Scientist: The target is a nuclear transport factor 2 family protein from Actinomycetota.

Target sequence: MSDELAIRNVVARLAMLSDGGDLEEYVDLFTDDARWDMPGGELQGRDNLLAGAIERRAAGTVGPGSNTRHVIATQTVEVDGDEAVSDAYWQFWVNTATEPSIALFGTYRDRLVRTGGGWKLAHRTIAFG

Starting minibinder: GRYRSGDLVANPAFDARRRNGELSILGAARVYRDDDPDDPNAPVLRVLSATVKVDRPQTLIVRMRDDDVEVEAELVLYPDGRIEIRTARLRRLR

Colleague: The structures and binding outcomes here are all computed, with no measured affinities behind them.

Scientist: The first trial pairs F14Y with L26M. What do those binder residues touch?

Colleague: Phe14, on the third strand, only grazes the target's Ile54 and Ala58, while Leu26, on the fourth, rests against its Glu24 and Ile54. Predicted binding is weaker, so the starting design stays as the reference, our best so far. Tyr14 makes the same glancing contacts, and Met26 reaches the target's Leu23, Glu24 and Leu50 but leaves Ile54. That lost hydrophobic contact may matter, though the two substitutions can't be judged separately.

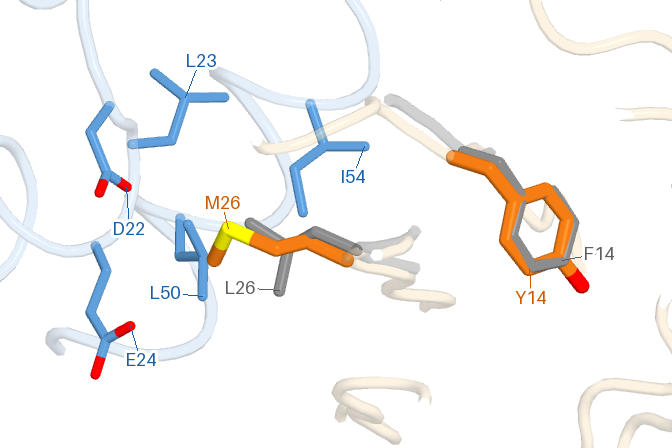
F14Y and L26M near the target's Leu23, Glu24, Leu50 and Ile54, with old side chains gray, new ones orange and target residues blue. These views use one predicted model apiece and draw its polar contacts as dashes; the text follows the consensus of the predictions, so the two can differ.

Scientist: What about V44E, on the binder's fifth strand?

Colleague: Val44 lies against Asp47 and Asn48 in a target helix. The substitution is predicted to weaken binding greatly, and no reliable bound arrangement emerges. Glutamate probably suffers from bringing a negative charge beside that aspartate.

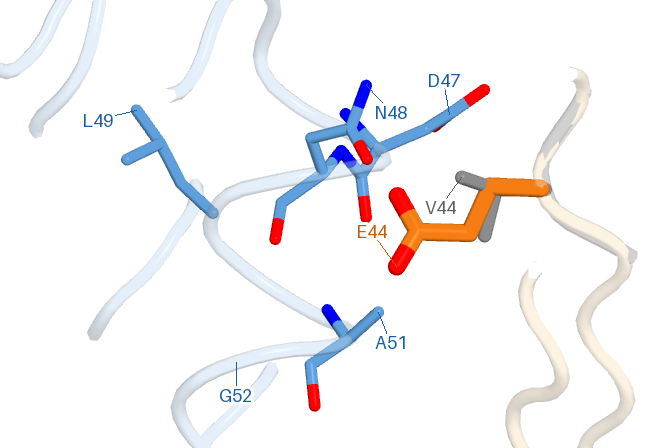
V44E laid onto the reference pose, near the target's Asp47, Asn48 and Ala51.

Scientist: And R17L?

Colleague: The binder's Arg17, on the third strand, leans on Asp22 in a target loop and forms a salt bridge with it. The variant underperforms badly in silico and can't be placed with confidence. Leucine offers neither charge nor hydrogen bond donors, which likely makes it a poor partner for this polar loop.

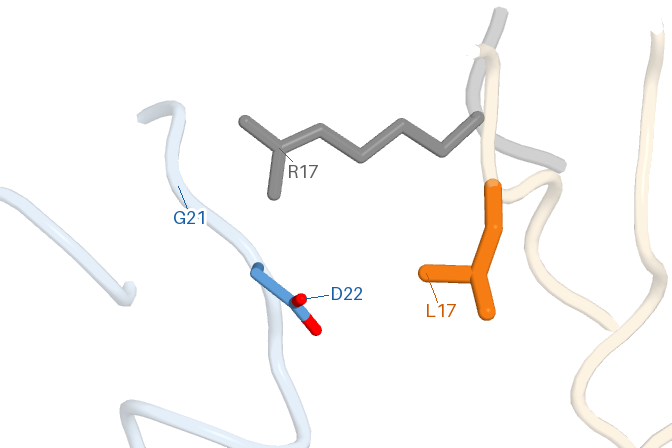
R17L laid onto the reference pose, beside the target's Gly21 and Asp22.

Scientist: T51S takes a methyl group off the fifth strand. Does that register?

Colleague: The binder's Thr51 has no lasting contact with the target. Predicted binding is stronger, and T51S enters the reference. Ser51 doesn't engage the target either, but the binder's Arg19 gains a salt bridge with the target's Glu25. Any benefit seems indirect, perhaps a small shift in how the sheet sits.

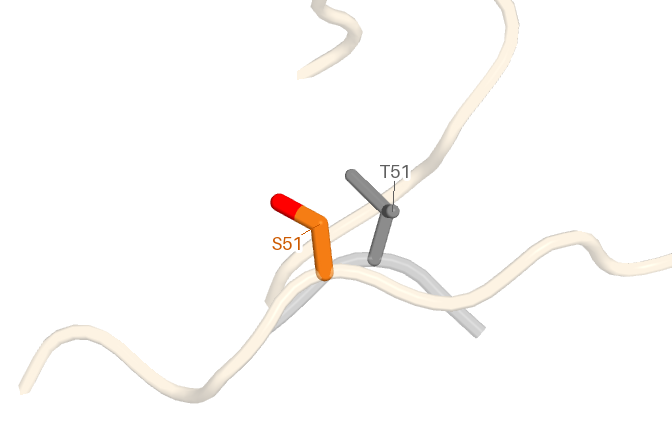
T51S, with no target residue close enough to draw.

Scientist: How does V44T compare?

Colleague: It replaces the same valine, against the target's Asp47 and Asn48, with a side chain of nearly identical shape. Predicted binding is much weaker, with no dependable pose. Threonine is uncharged, so repulsion can't explain both this and V44E. The likelier common thread is that a polar group is unwelcome here.

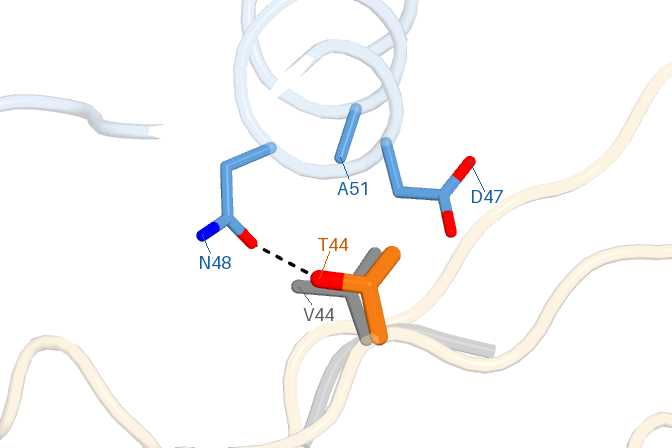
V44T near the target's Asp47, Asn48 and Ala51.

Scientist: Suppose A13M and D15E come together on the third strand.

Colleague: The binder's Ala13 sits against the target's Ile54 and Glu55, while its Asp15 touches the target's Leu23 and Arg57, forming a salt bridge with the arginine. The pair is predicted to weaken binding sharply, and the complex becomes uncertain. Both side chains grow, so methionine may crowd the helix or glutamate may misplace its charge. Either could be responsible.

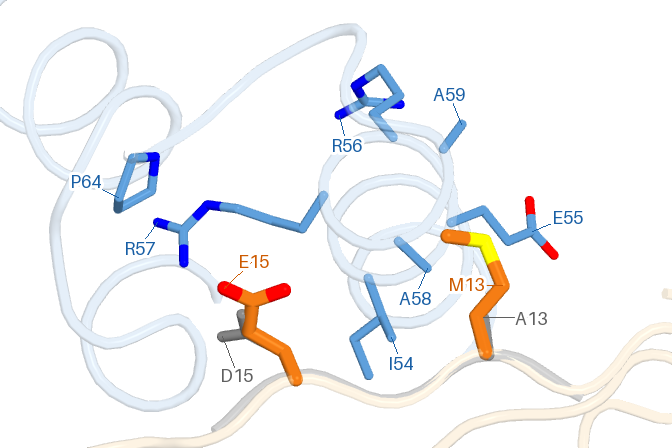
A13M and D15E laid onto the reference pose, near the target's Ile54, Glu55, Arg57 and Ala58.

Scientist: What does L90V do?

Colleague: Leu90, on the binder's eighth strand, makes no consistent target contact. Predicted binding is about the same, so the reference stands. Val90 also stays clear of the target, and the binder's Val44 loses touch with the target's Asn48 at no evident cost.

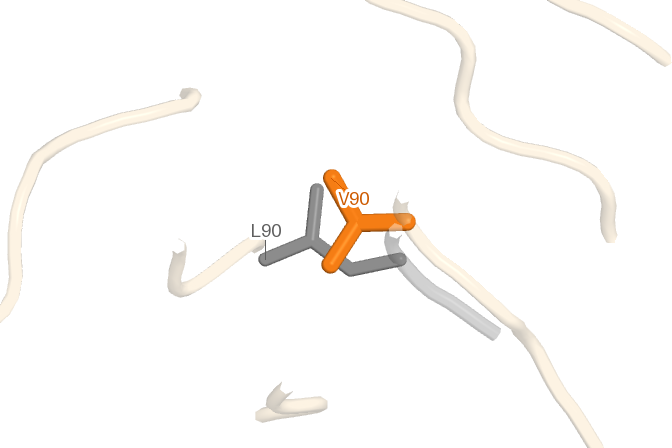
L90V, with no target residue within drawing range.

Scientist: And R19Y, on the third strand?

Colleague: In the reference, the binder's Arg19 forms salt bridges with the target's Asp22 and Glu25. The variant underperforms by a wide margin in silico, leaving no trustworthy pose. Tyrosine can donate a hydrogen bond, but this acidic patch probably calls for a positive charge.

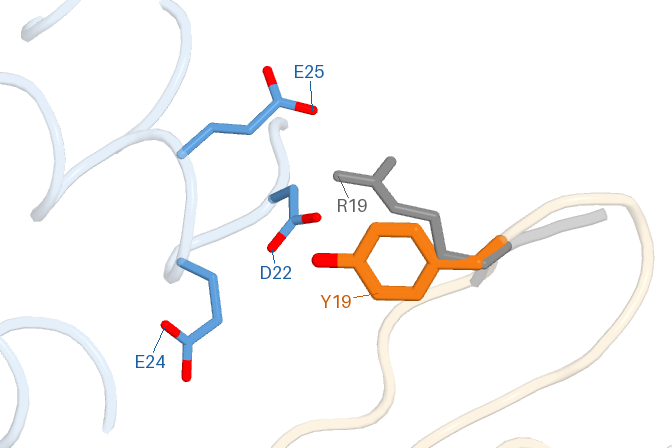
R19Y laid onto the reference pose, near the target's Asp22, Glu24 and Glu25.

Scientist: What happens when S49R accompanies L90V?

Colleague: Neither the binder's Ser49, on the fifth strand, nor its Leu90 holds a steady target contact. Together the substitutions outperform the reference in silico, and both are carried forward. Arg49 lies along the target's Glu24 and forms a salt bridge with it, while Val90 remains uninvolved. Since L90V alone made little difference, the arginine is the likely cause, reaching a carboxylate that serine could not.

Other contacts shift too. The binder's Val47 meets the target's Leu50, and Val44 trades the target's Asp47 for Ala51. The salt bridges from binder Arg17 to target Asp22 and from binder Arg19 to target Glu25 disappear, so those particular pairings appear dispensable in this design.

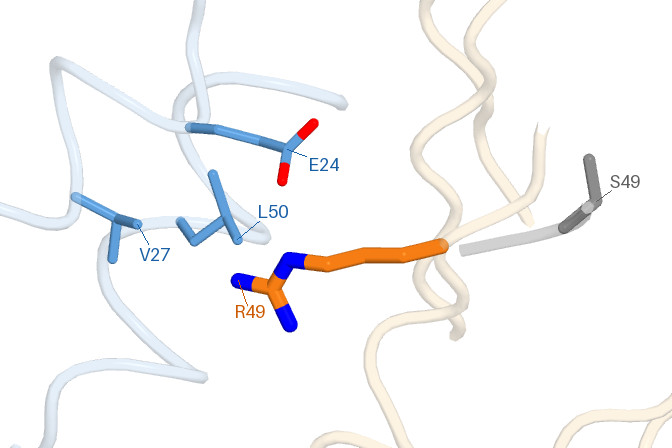
S49R, with the old binder laid onto the new pose, near the target's Glu24, Val27 and Leu50.

Scientist: D34S removes a negative charge. Does it matter?

Colleague: Asp34 sits in a binder loop without any regular target partner. Predicted binding is essentially unchanged, and the substitution isn't kept. Ser34 finds no partner either, so this charge is probably too remote to count.

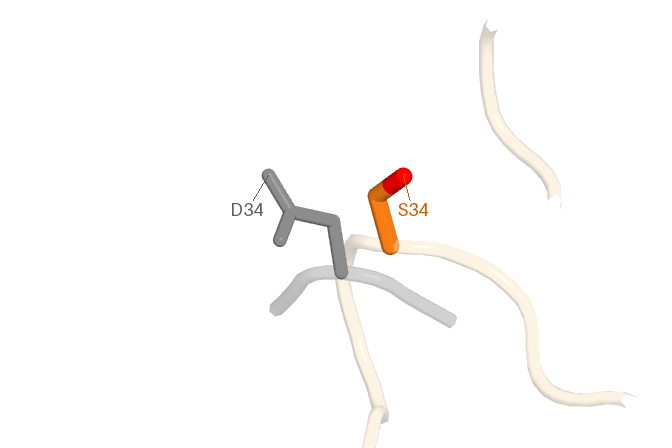
D34S, with no target residue near enough to show.

Scientist: What about an aromatic ring, with L26F?

Colleague: The binder's Leu26 now nestles among the target's Leu23, Glu24 and Ile54. Predicted binding is far weaker, and no convincing complex forms. A rigid ring may be too bulky for the space. Alongside the earlier methionine variant, that suggests leucine's shape matters as well as its hydrophobicity.

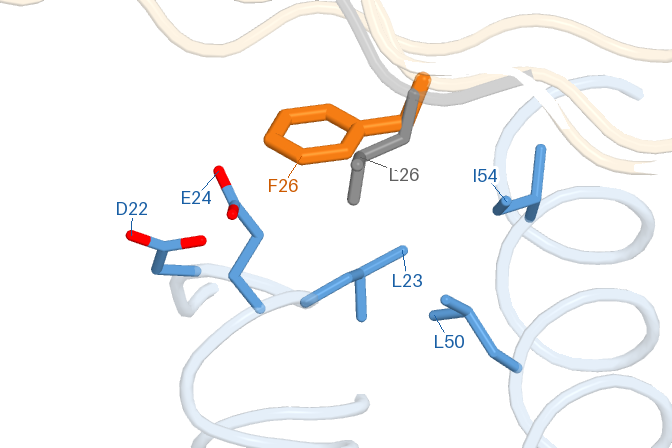
L26F laid onto the reference pose, near the target's Leu23, Glu24, Leu50 and Ile54.

Scientist: And S24M, on that same strand?

Colleague: The binder's Ser24 has no persistent contact with the target. The variant performs about level with the reference in silico and isn't adopted. Met24 establishes no contact despite its length, so the added hydrophobic surface apparently goes unused.

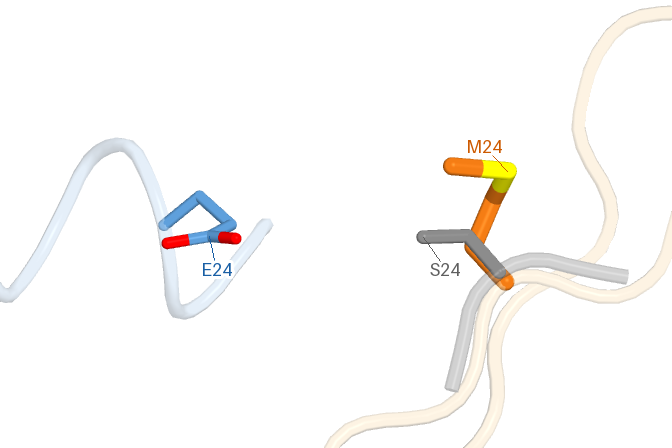
S24M near the target's Glu24.

Scientist: How do R19M and R30L fare together?

Colleague: The binder's Arg19 has a salt bridge to the target's Asp22. Its Arg30, on the fourth strand, hydrogen bonds to the target's Asn48, including the backbone, and lies against Glu55 in another salt bridge. Replacing both is predicted to weaken binding severely, with no credible pose. Nonpolar side chains can't supply those interactions, which probably explains it, though we can't apportion the loss between them.

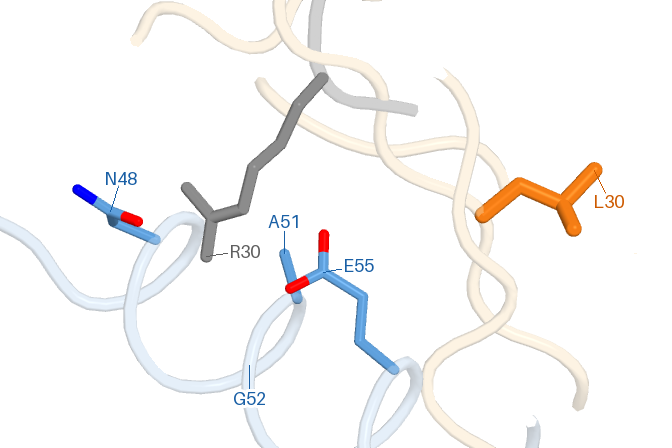
R30L laid onto the reference pose, near the target's Asn48, Ala51 and Glu55.

Scientist: A28K adds a positive charge to the fourth strand. What follows?

Colleague: The binder's Ala28 sits directly against the target's Ala51. The variant falls far short of the reference in silico, and its placement is unreliable. Facing alanines let a sheet and a helix approach closely, so lysine probably has no room, however acidic the surrounding surface is.

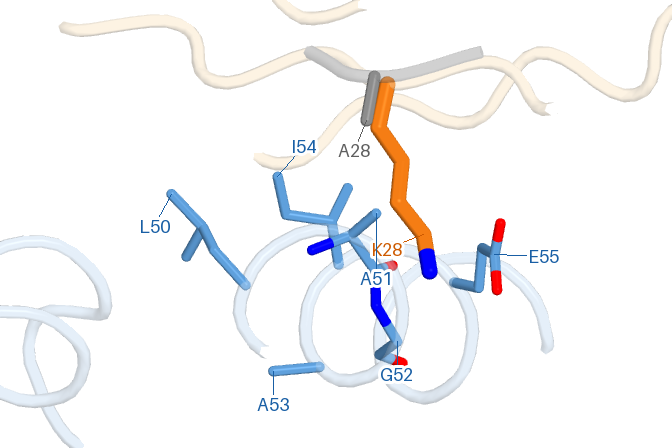
A28K laid onto the reference pose, near the target's Ala51, Ile54 and Glu55.

Scientist: What about P57A?

Colleague: Pro57 lies in a binder loop and has no stable target contact. The substitution is predicted to strengthen binding and joins the reference. Ala57 has no such contact either, so the interface doesn't explain the gain. Removing proline's backbone constraint might let the loop settle differently, but that is conjecture.

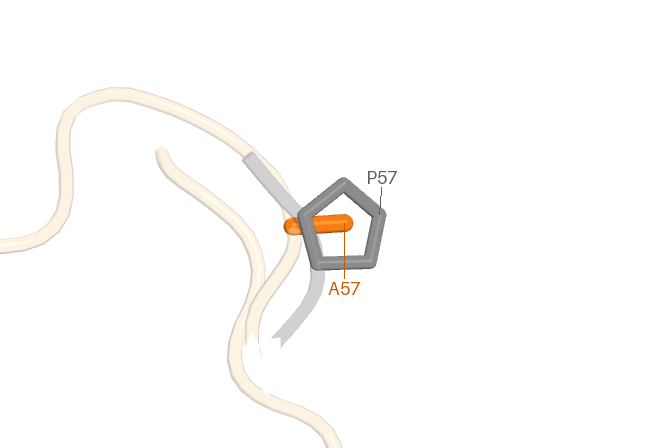
P57A, with no target residue close enough to appear.

Scientist: And L45I, on the fifth strand?

Colleague: The binder's Leu45 isn't in sustained contact with the target. Predicted binding hardly moves, and the reference is retained. Ile45 does settle against the target's Asp47 and Asn48, but a hydrocarbon touching polar residues may simply add little.

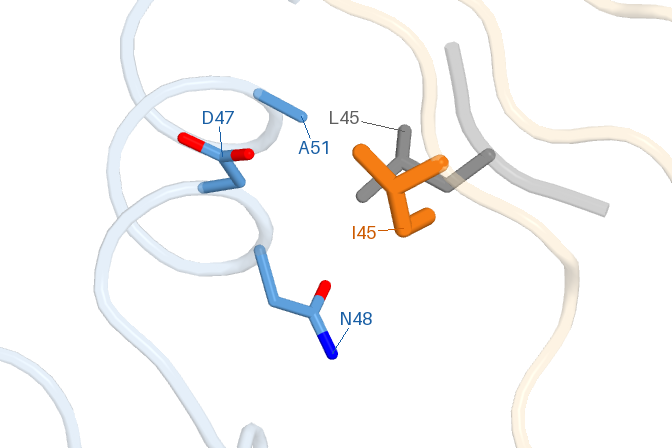
L45I near the target's Asp47, Asn48 and Ala51.

Scientist: Which design comes out best overall?

Colleague: The one carrying S49R, T51S, P57A and L90V. Its predicted binding is much stronger than the starting design's, and its interface is modelled with confidence.

Final sequence: GRYRSGDLVANPAFDARRRNGELSILGAARVYRDDDPDDPNAPVLRVLRASVKVDRAQTLIVRMRDDDVEVEAELVLYPDGRIEIRTARVRRLR

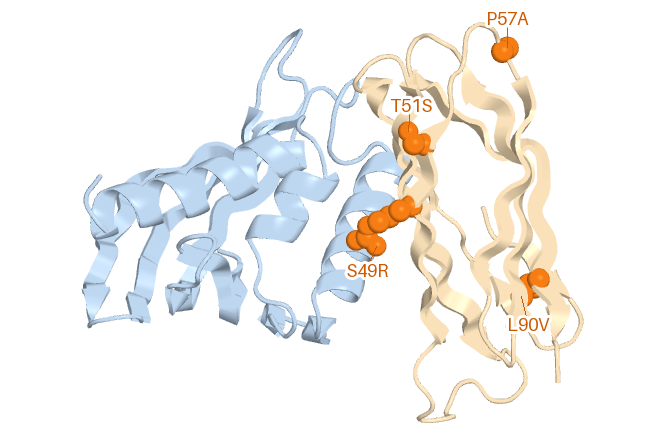
The whole final complex, with the target pale blue, the binder pale orange and side chains that differ from the start as orange spheres.

Scientist: So what does this target want from a binder?

Colleague: The predictions favor a sheet with a compact, nonpolar centre. The binder's Ala13 and Ala28 stay small against the target helix bearing Ala51, Ile54 and Glu55. Its Leu26 fits among the target's Leu23, Glu24 and Ile54, and its Val47 covers the target's Asp47 and Leu50.

Around that centre, they favor complementary charges. The binder's Arg19, Arg49 and Arg30 pair with the target's Asp22, Glu24 and Glu55 respectively, and Arg30 also hydrogen bonds to the target's Asn48. The binder's Asp15 pairs with the target's Arg57. Binder Arg17 ends up hydrogen bonding to the backbone of the target's Gly20 and Gly21, despite lying near the like-charged target Arg57.

They disfavor swapping binder Arg17 or Arg19 for the uncharged residues tried, adding bulk at positions 26 or 28, and lengthening 13 and 15 together. Polar side chains at binder position 44 also fare poorly, although Val44 is no longer a steady contact in the final model. Extra contact alone isn't enough: the clearest direct gain in predicted binding comes with an arginine that reaches an acidic residue on the target.